User: How does a binder grip a helix whose exposed face is largely alanine, with charged residues around it? That is the problem on the bacterial oxalurate catabolism protein HpxZ.

Target: MKNEAINQPATVAEVTAAFYRYEQALVSNDIAVLDELFWHDERTVRLGAGENLYGIEAIRAFRAARPSAGLNRRLQNTVITTFGDDFAVCSTEFTRVGSEKIGRQQQTWVKLPVGWRIVAAQVSLMG

Starting minibinder: NRPLTPSEEKRLDFLRKLLRRVQRMIRRYLAQGGEEGLEQARILQRAEAVILRFMRRLRNGDTGDFEDAN

Modelled complex:
Amino acid sequence: MKNEAINQPATVAEVTAAFYRYEQALVSNDIAVLDELFWHDERTVRLGAGENLYGIEAIRAFRAARPSAGLNRRLQNTVITTFGDDFAVCSTEFTRVGSEKIGRQQQTWVKLPVGWRIVAAQVSLMG
Amino acid sequence: NRPLTPSEEKRLDFLRKLLRRVQRMIRRYLAQGGEEGLEQARILQRAEAVILRFMRRLRNGDTGDFEDAN
């Protein structure tokens, strides 16, 4: 990977839009958009604070089972890094009103024929 | 043993439909066989276990750690 291929402005802009589209869907519990933005594949992995989810079907089950309350959060220290025109890592910290714990989220994004999709994600809580 | 709320009933119904679809996919991959078929079936069997666990938690009113922001 050549250095000039890292953080090309157009690619960063595309991924940044996808990242915040996901964030908007999360805080509003827009299940359709959340499902759209995760890679529809058995190799997709989501390691959450309380669940390890392997494959899109497990991820769908989690979203269906999760209550819709308490999803609002504030992001801080967001870092978006792109490599070439089809690969990115998005990292952020988050807080929620009423909690002193700082959450951390890291997502691996790939640009597929259908657009940018999360192929791997991890969420953890400091504490 | 309390009655489920309408929201809980809808979520449980969705999980039942998802479970049936996943079980059908498992059967198809096992019938396909071979290294790829067996690997796909194993992945889906893990998803099946997750679905069953969530259905049990929902039926029991267990609101456990869904404190995930993703």

Model: Alanines offer little to hook onto, so shape matters. The binder's two helices cover target Ala58, Ala61, Ala64 and Ala65, its arginines pair with nearby glutamates, and its tail reaches target Arg46. All structures and binding outcomes here are computational estimates, with no measurement behind them. Each mutant is compared with the parent, the best design so far.

User: What does R11W/L18H do in the binder's first helix?

Model: It is predicted to be very harmful. Binder Arg11 hydrogen-bonds to the backbone of target Ala65, and binder Leu18 rests against target Arg60 and Ala61. With both replaced, the binder cannot be placed reliably, and neither substitution can be blamed alone.

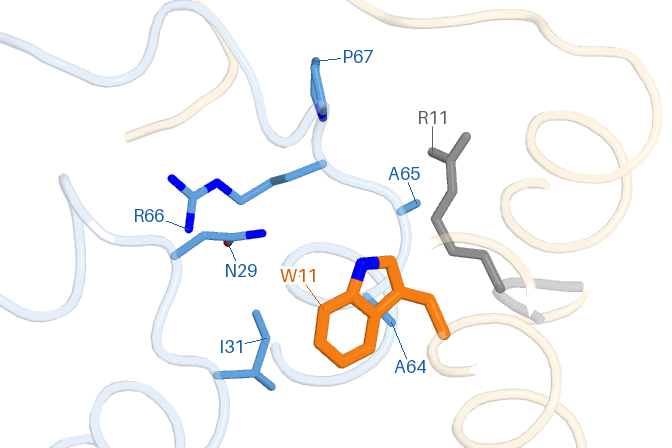
R11W near target Ala64, Ala65 and Pro67, with the old side chain gray, the new one orange and target residues blue. In every panel, a dashed line is a polar contact in that particular model; a bond that most other predictions lack is treated as absent in the text.

User: And L58I/F66N?

Model: This ranks better and becomes the parent. In the binder's second helix, Leu58 has no steady partner, whereas Ile58 meets target Ala65. In the tail, Phe66 lies against target Phe62 and Ala65 through Pro67, while Asn66 only grazes Pro67. The new nonpolar contact may help, but the two effects cannot be separated.

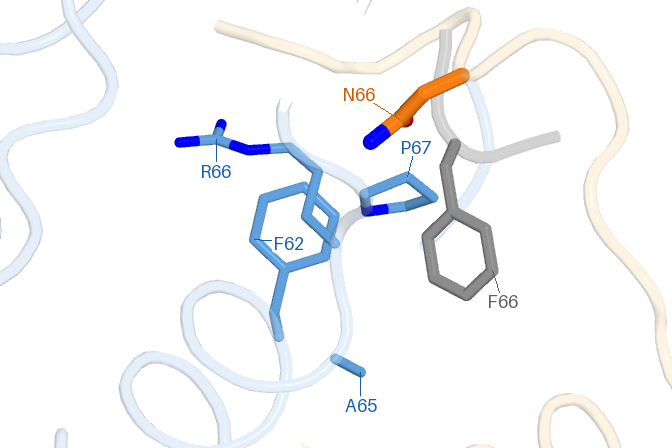
F66N beside target Phe62, Ala65, Arg66 and Pro67.

User: How does L18K/L44F fare?

Model: It is predicted to diminish binding. Binder Lys18 gives up leucine's contacts and just brushes target Ala64, while binder Arg11 and Leu15 lose alanine contacts. Phe44, in the second helix, gains contact with target Glu57, apparently without compensating.

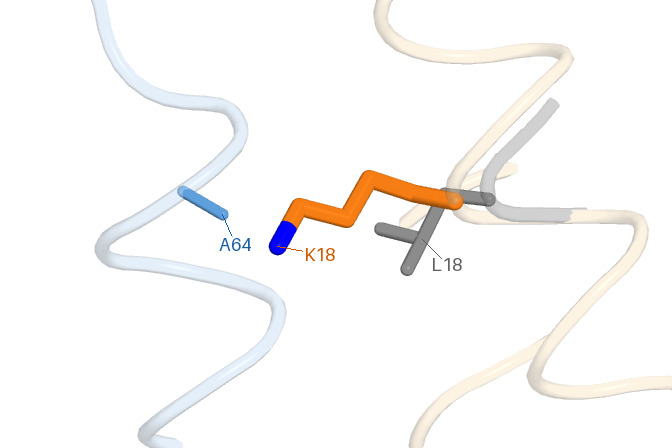
L18K near target Ala64, with the old binder laid onto the new pose.

User: What about R11M/M25F/D68Q?

Model: It ranks far worse. In the parent, Arg11 bonds to the target backbone, Met25 touches target Glu57, and Asp68 forms a salt bridge with target Arg46. Methionine and glutamine lack the original charges, which may matter, but the mutant yields no dependable complex to inspect.

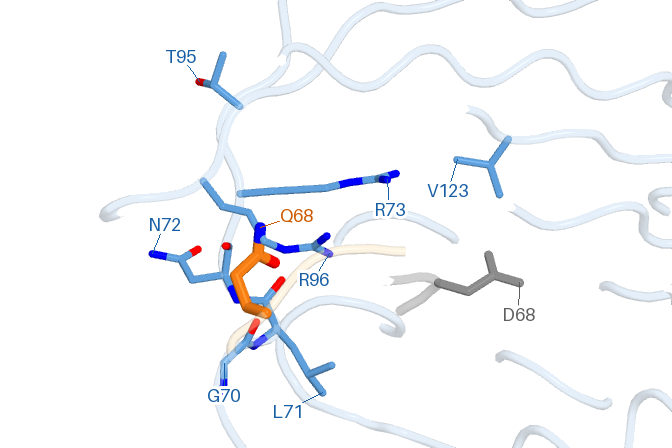
D68Q near target Arg73, Arg96 and Val123, with the mutant laid onto the parent's pose.

User: Does S7D change anything?

Model: It is predicted to be harmless, ranking about level, and the parent stays. Neither serine nor aspartate at this first-helix position keeps contact with the target, which probably explains why the added charge matters little.

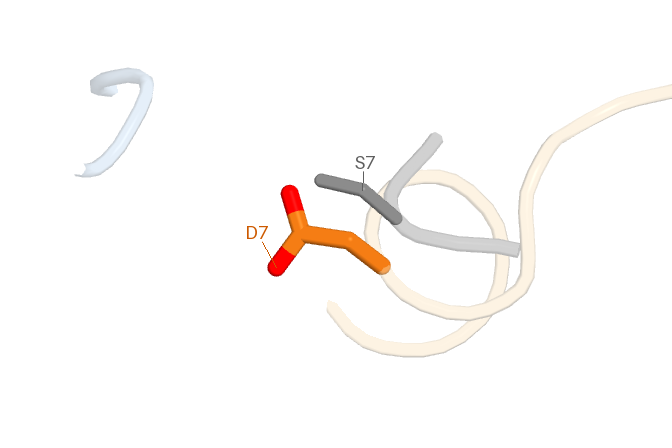
S7D, with no target residue close enough to be drawn.

User: What happens with F54W/D68S?

Model: Predicted binding diminishes sharply. Binder Phe54, in the second helix, sits among target Glu51, Ala61, Phe62 and Ala65. Tryptophan may crowd that patch, and binder Ser68 cannot form a salt bridge with target Arg46. The mutant's placement is too uncertain to check either idea.

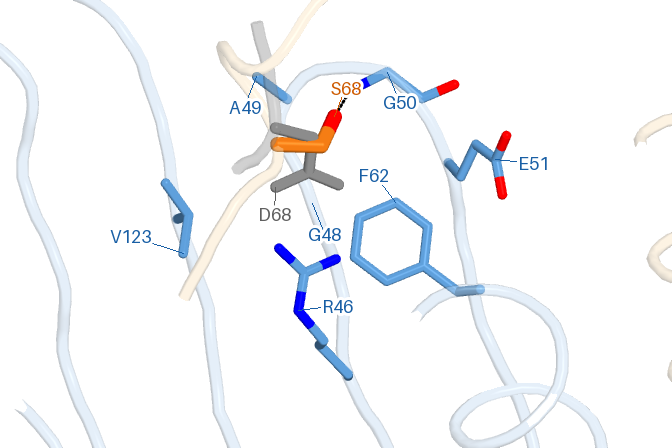
D68S near target Arg46, Gly48 and Ala49.

User: And V22L/F54L/D68S?

Model: This ranks far worse, again without a trustworthy placement. It enlarges binder Val22, which touches target Glu57, and removes the ring of binder Phe54. It shares D68S with the previous mutant, but both also alter Phe54, so the cause remains open.

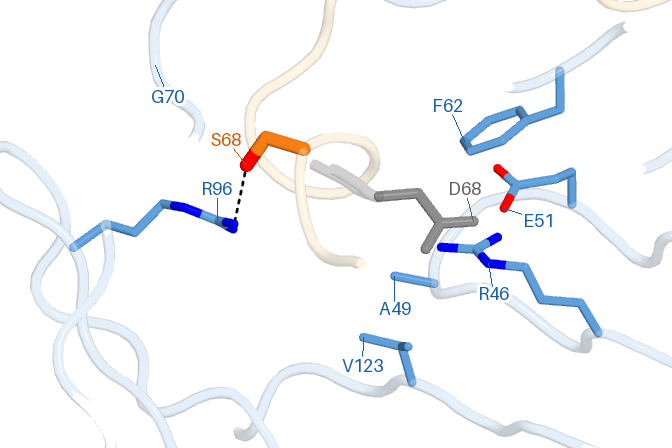
D68S near target Arg46, Ala49 and Glu51.

User: What does L18V do by itself?

Model: It is predicted to be very harmful. Binder Val18 touches target Glu57 instead of Arg60 and Ala61, and binder Arg11 and Met25 each lose a contact. The shorter, beta-branched valine probably cannot fill leucine's place, and it generally suits helices less well.

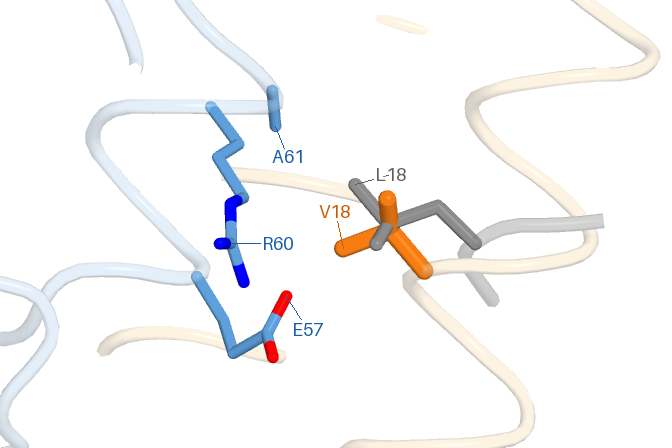
L18V beside target Glu57, Arg60 and Ala61.

User: How about L15M, one turn away?

Model: It ranks worse. Binder Met15 keeps leucine's contacts with target Ala61 and Ala65 and adds Ala64. However, binder Arg11 loses its packing against target Ala65, and binder Met25 leaves target Glu57. The longer side chain may gain local contact by unsettling the rest of its helix.

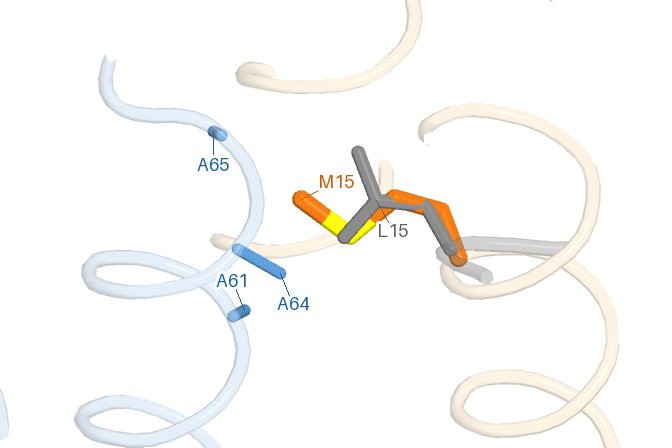
L15M beside target Ala61, Ala64 and Ala65.

User: What does the charge reversal R21E do?

Model: It is predicted to be harmless but no better, so it is not kept. Binder Arg21 forms a salt bridge with target Glu57 while sitting near the positive target Arg60. Glu21 engages neither, so losing an attraction and a repulsion together may roughly cancel.

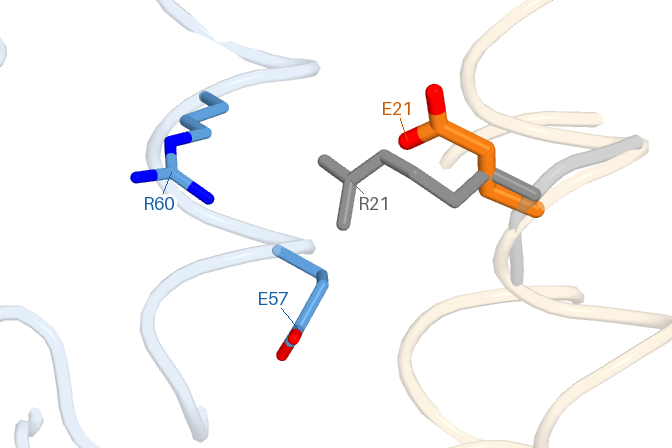
R21E near target Glu57 and Arg60.

User: And I58R?

Model: It is predicted to diminish binding greatly. Binder Ile58 lies against target Ala65, and with arginine no reliable bound arrangement emerges. A long, charged side chain is probably a poor partner for that methyl group.

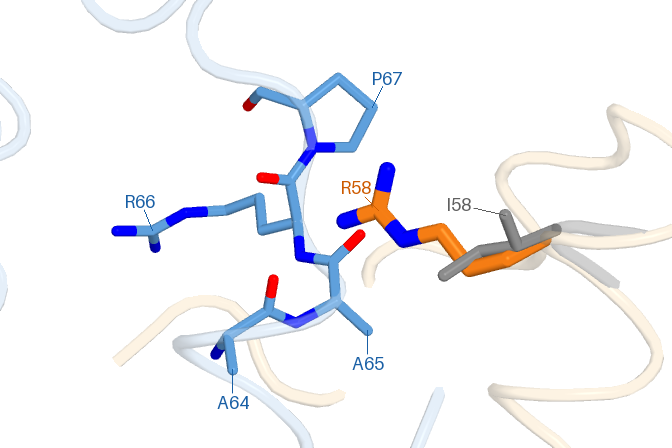
I58R near target Ala64 through Pro67, with the mutant laid onto the parent's pose.

User: Where does F14I/L18Y/R53N rank?

Model: Worse than the parent. Binder Ile14 retains little of phenylalanine's contact with target Ala64, and Tyr18 keeps target Arg60 but trades Ala61 for Ala64. In the second helix, Asn53 loses arginine's salt bridge to target Glu51. New contacts from binder Asn66 apparently do not offset the combined changes.

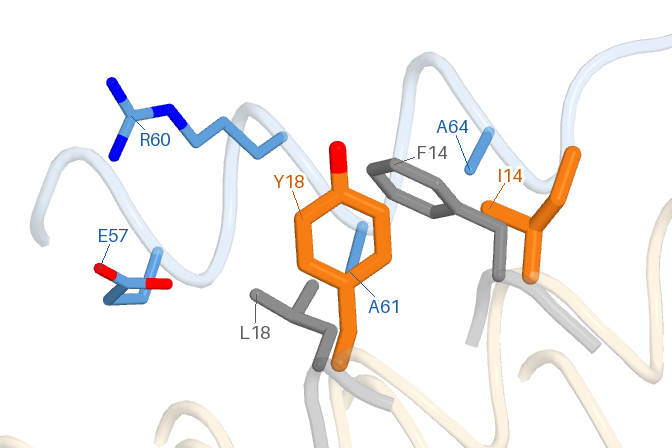
L18Y and F14I near target Glu57, Arg60, Ala61 and Ala64.

User: What about F14A?

Model: It is predicted to boost binding and is carried forward. Binder Ala14 hardly reaches target Ala64, where the ring rests in the parent. Meanwhile, binder Arg11 shifts from target Ala64 to Pro67, and binder Leu44 meets target Glu57. Removing bulk may let the neighbors settle more favorably.

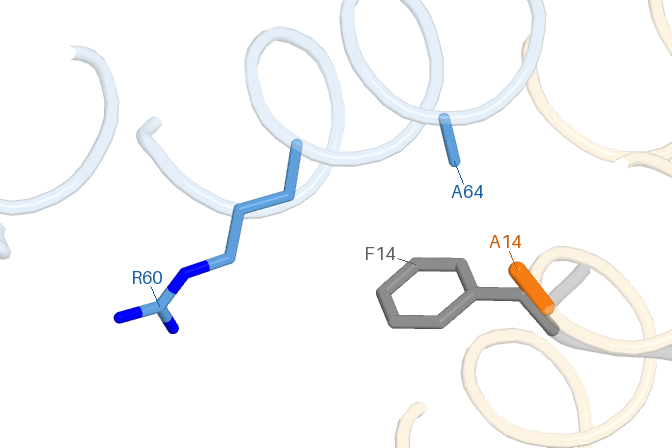
F14A near target Arg60 and Ala64.

User: How does R11F/T63L/D68W fare?

Model: It ranks far worse, with no well-defined complex. Aromatic rings replace binder Arg11 and Asp68, which make polar bonds to target Ala65 and Arg46 respectively. Binder Thr63, in the tail, only skims target Pro67. The lost polar bonds are plausible causes, though neither is isolated.

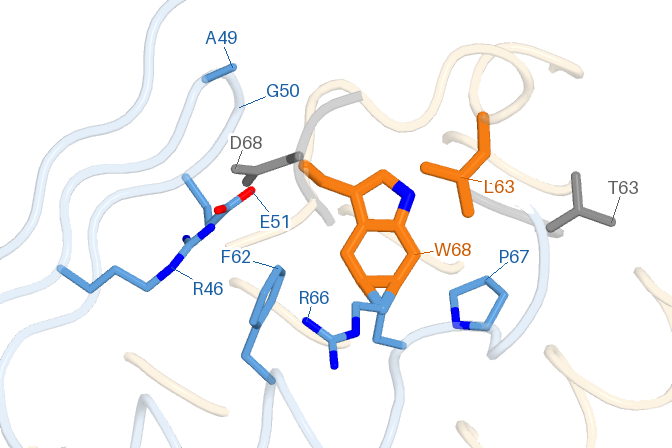
D68W and T63L near target Arg46, Ala49, Phe62 and Pro67.

User: And E39R/Q40K/I43H, in the second helix?

Model: The set is predicted to be helpful and gives the new parent. Binder Arg39 forms a salt bridge with target Glu42, where Glu39 has no steady contact. His43 keeps isoleucine's contact with that glutamate and adds a hydrogen bond to its backbone, while Lys40 loses glutamine's hydrogen bond to it. Better charge matching may explain the gain, but the credit belongs to the set.

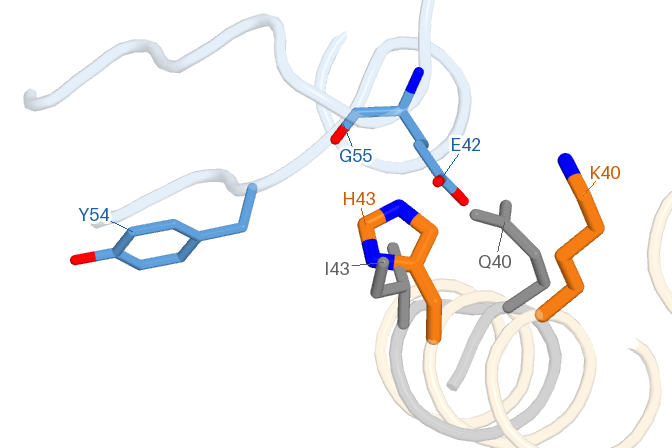
I43H and Q40K near target Glu42, Tyr54 and Gly55.

User: What does H43F do?

Model: It ranks about the same, so histidine stays. Binder Phe43 still touches target Glu42 and adds Tyr54 and Gly55, but loses the backbone hydrogen bond. Broader packing may balance that loss.

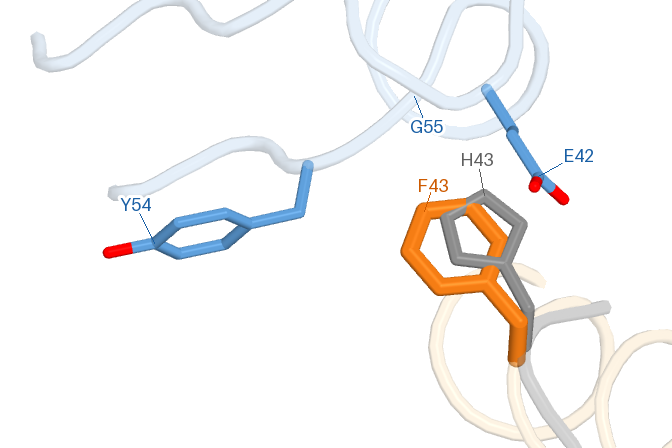
H43F beside target Glu42, Tyr54 and Gly55.

User: Which design ranks best overall?

Model: The one carrying F14A/E39R/Q40K/I43H/L58I/F66N, which ranks far better than the start and has a confidently predicted interface.

Its sequence: NRPLTPSEEKRLDALRKLLRRVQRMIRRYLAQGGEEGLRKARHLQRAEAVILRFMRRIRNGDTGDNEDAN

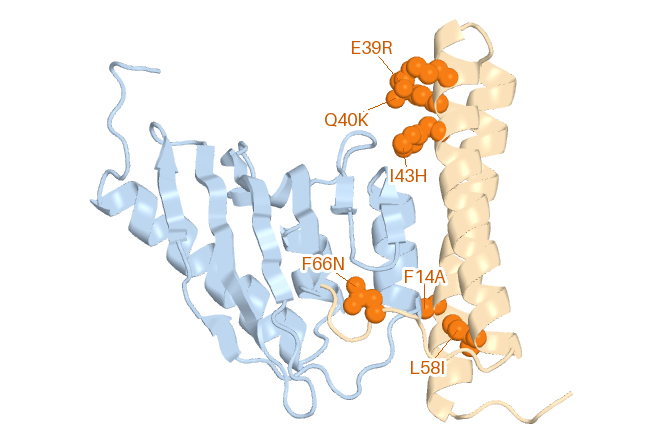
The final complex, with the target pale blue, the binder pale orange and side chains that differ from the start as orange spheres.

User: What does this target want from a binder?

Model: The predictions favor closely fitted nonpolar side chains over the target's alanines: leucines at binder positions 15 and 18, isoleucine at 58, and probably phenylalanine at 54, which is never changed alone. At position 14, alanine is favored over phenylalanine.

Around that core, they favor polar partners: binder Arg11 for the backbone of target Ala65, and the Arg39, Lys40 and His43 set near target Glu42, with phenylalanine also tolerated at 43. Binder Arg57 pairs with target Glu51, and the backbone of binder Asn70 bonds to target Arg46 and Arg63, though neither position is varied. Binder positions 7 and 21 tolerate an acidic residue.

The predictions argue against valine at 18, methionine at 15 and arginine at 58. They also suggest caution in replacing binder Arg11 or Asp68, since every mutant that does so ranks far worse, although each carries other substitutions and Asp68 is not among the final model's main contacts.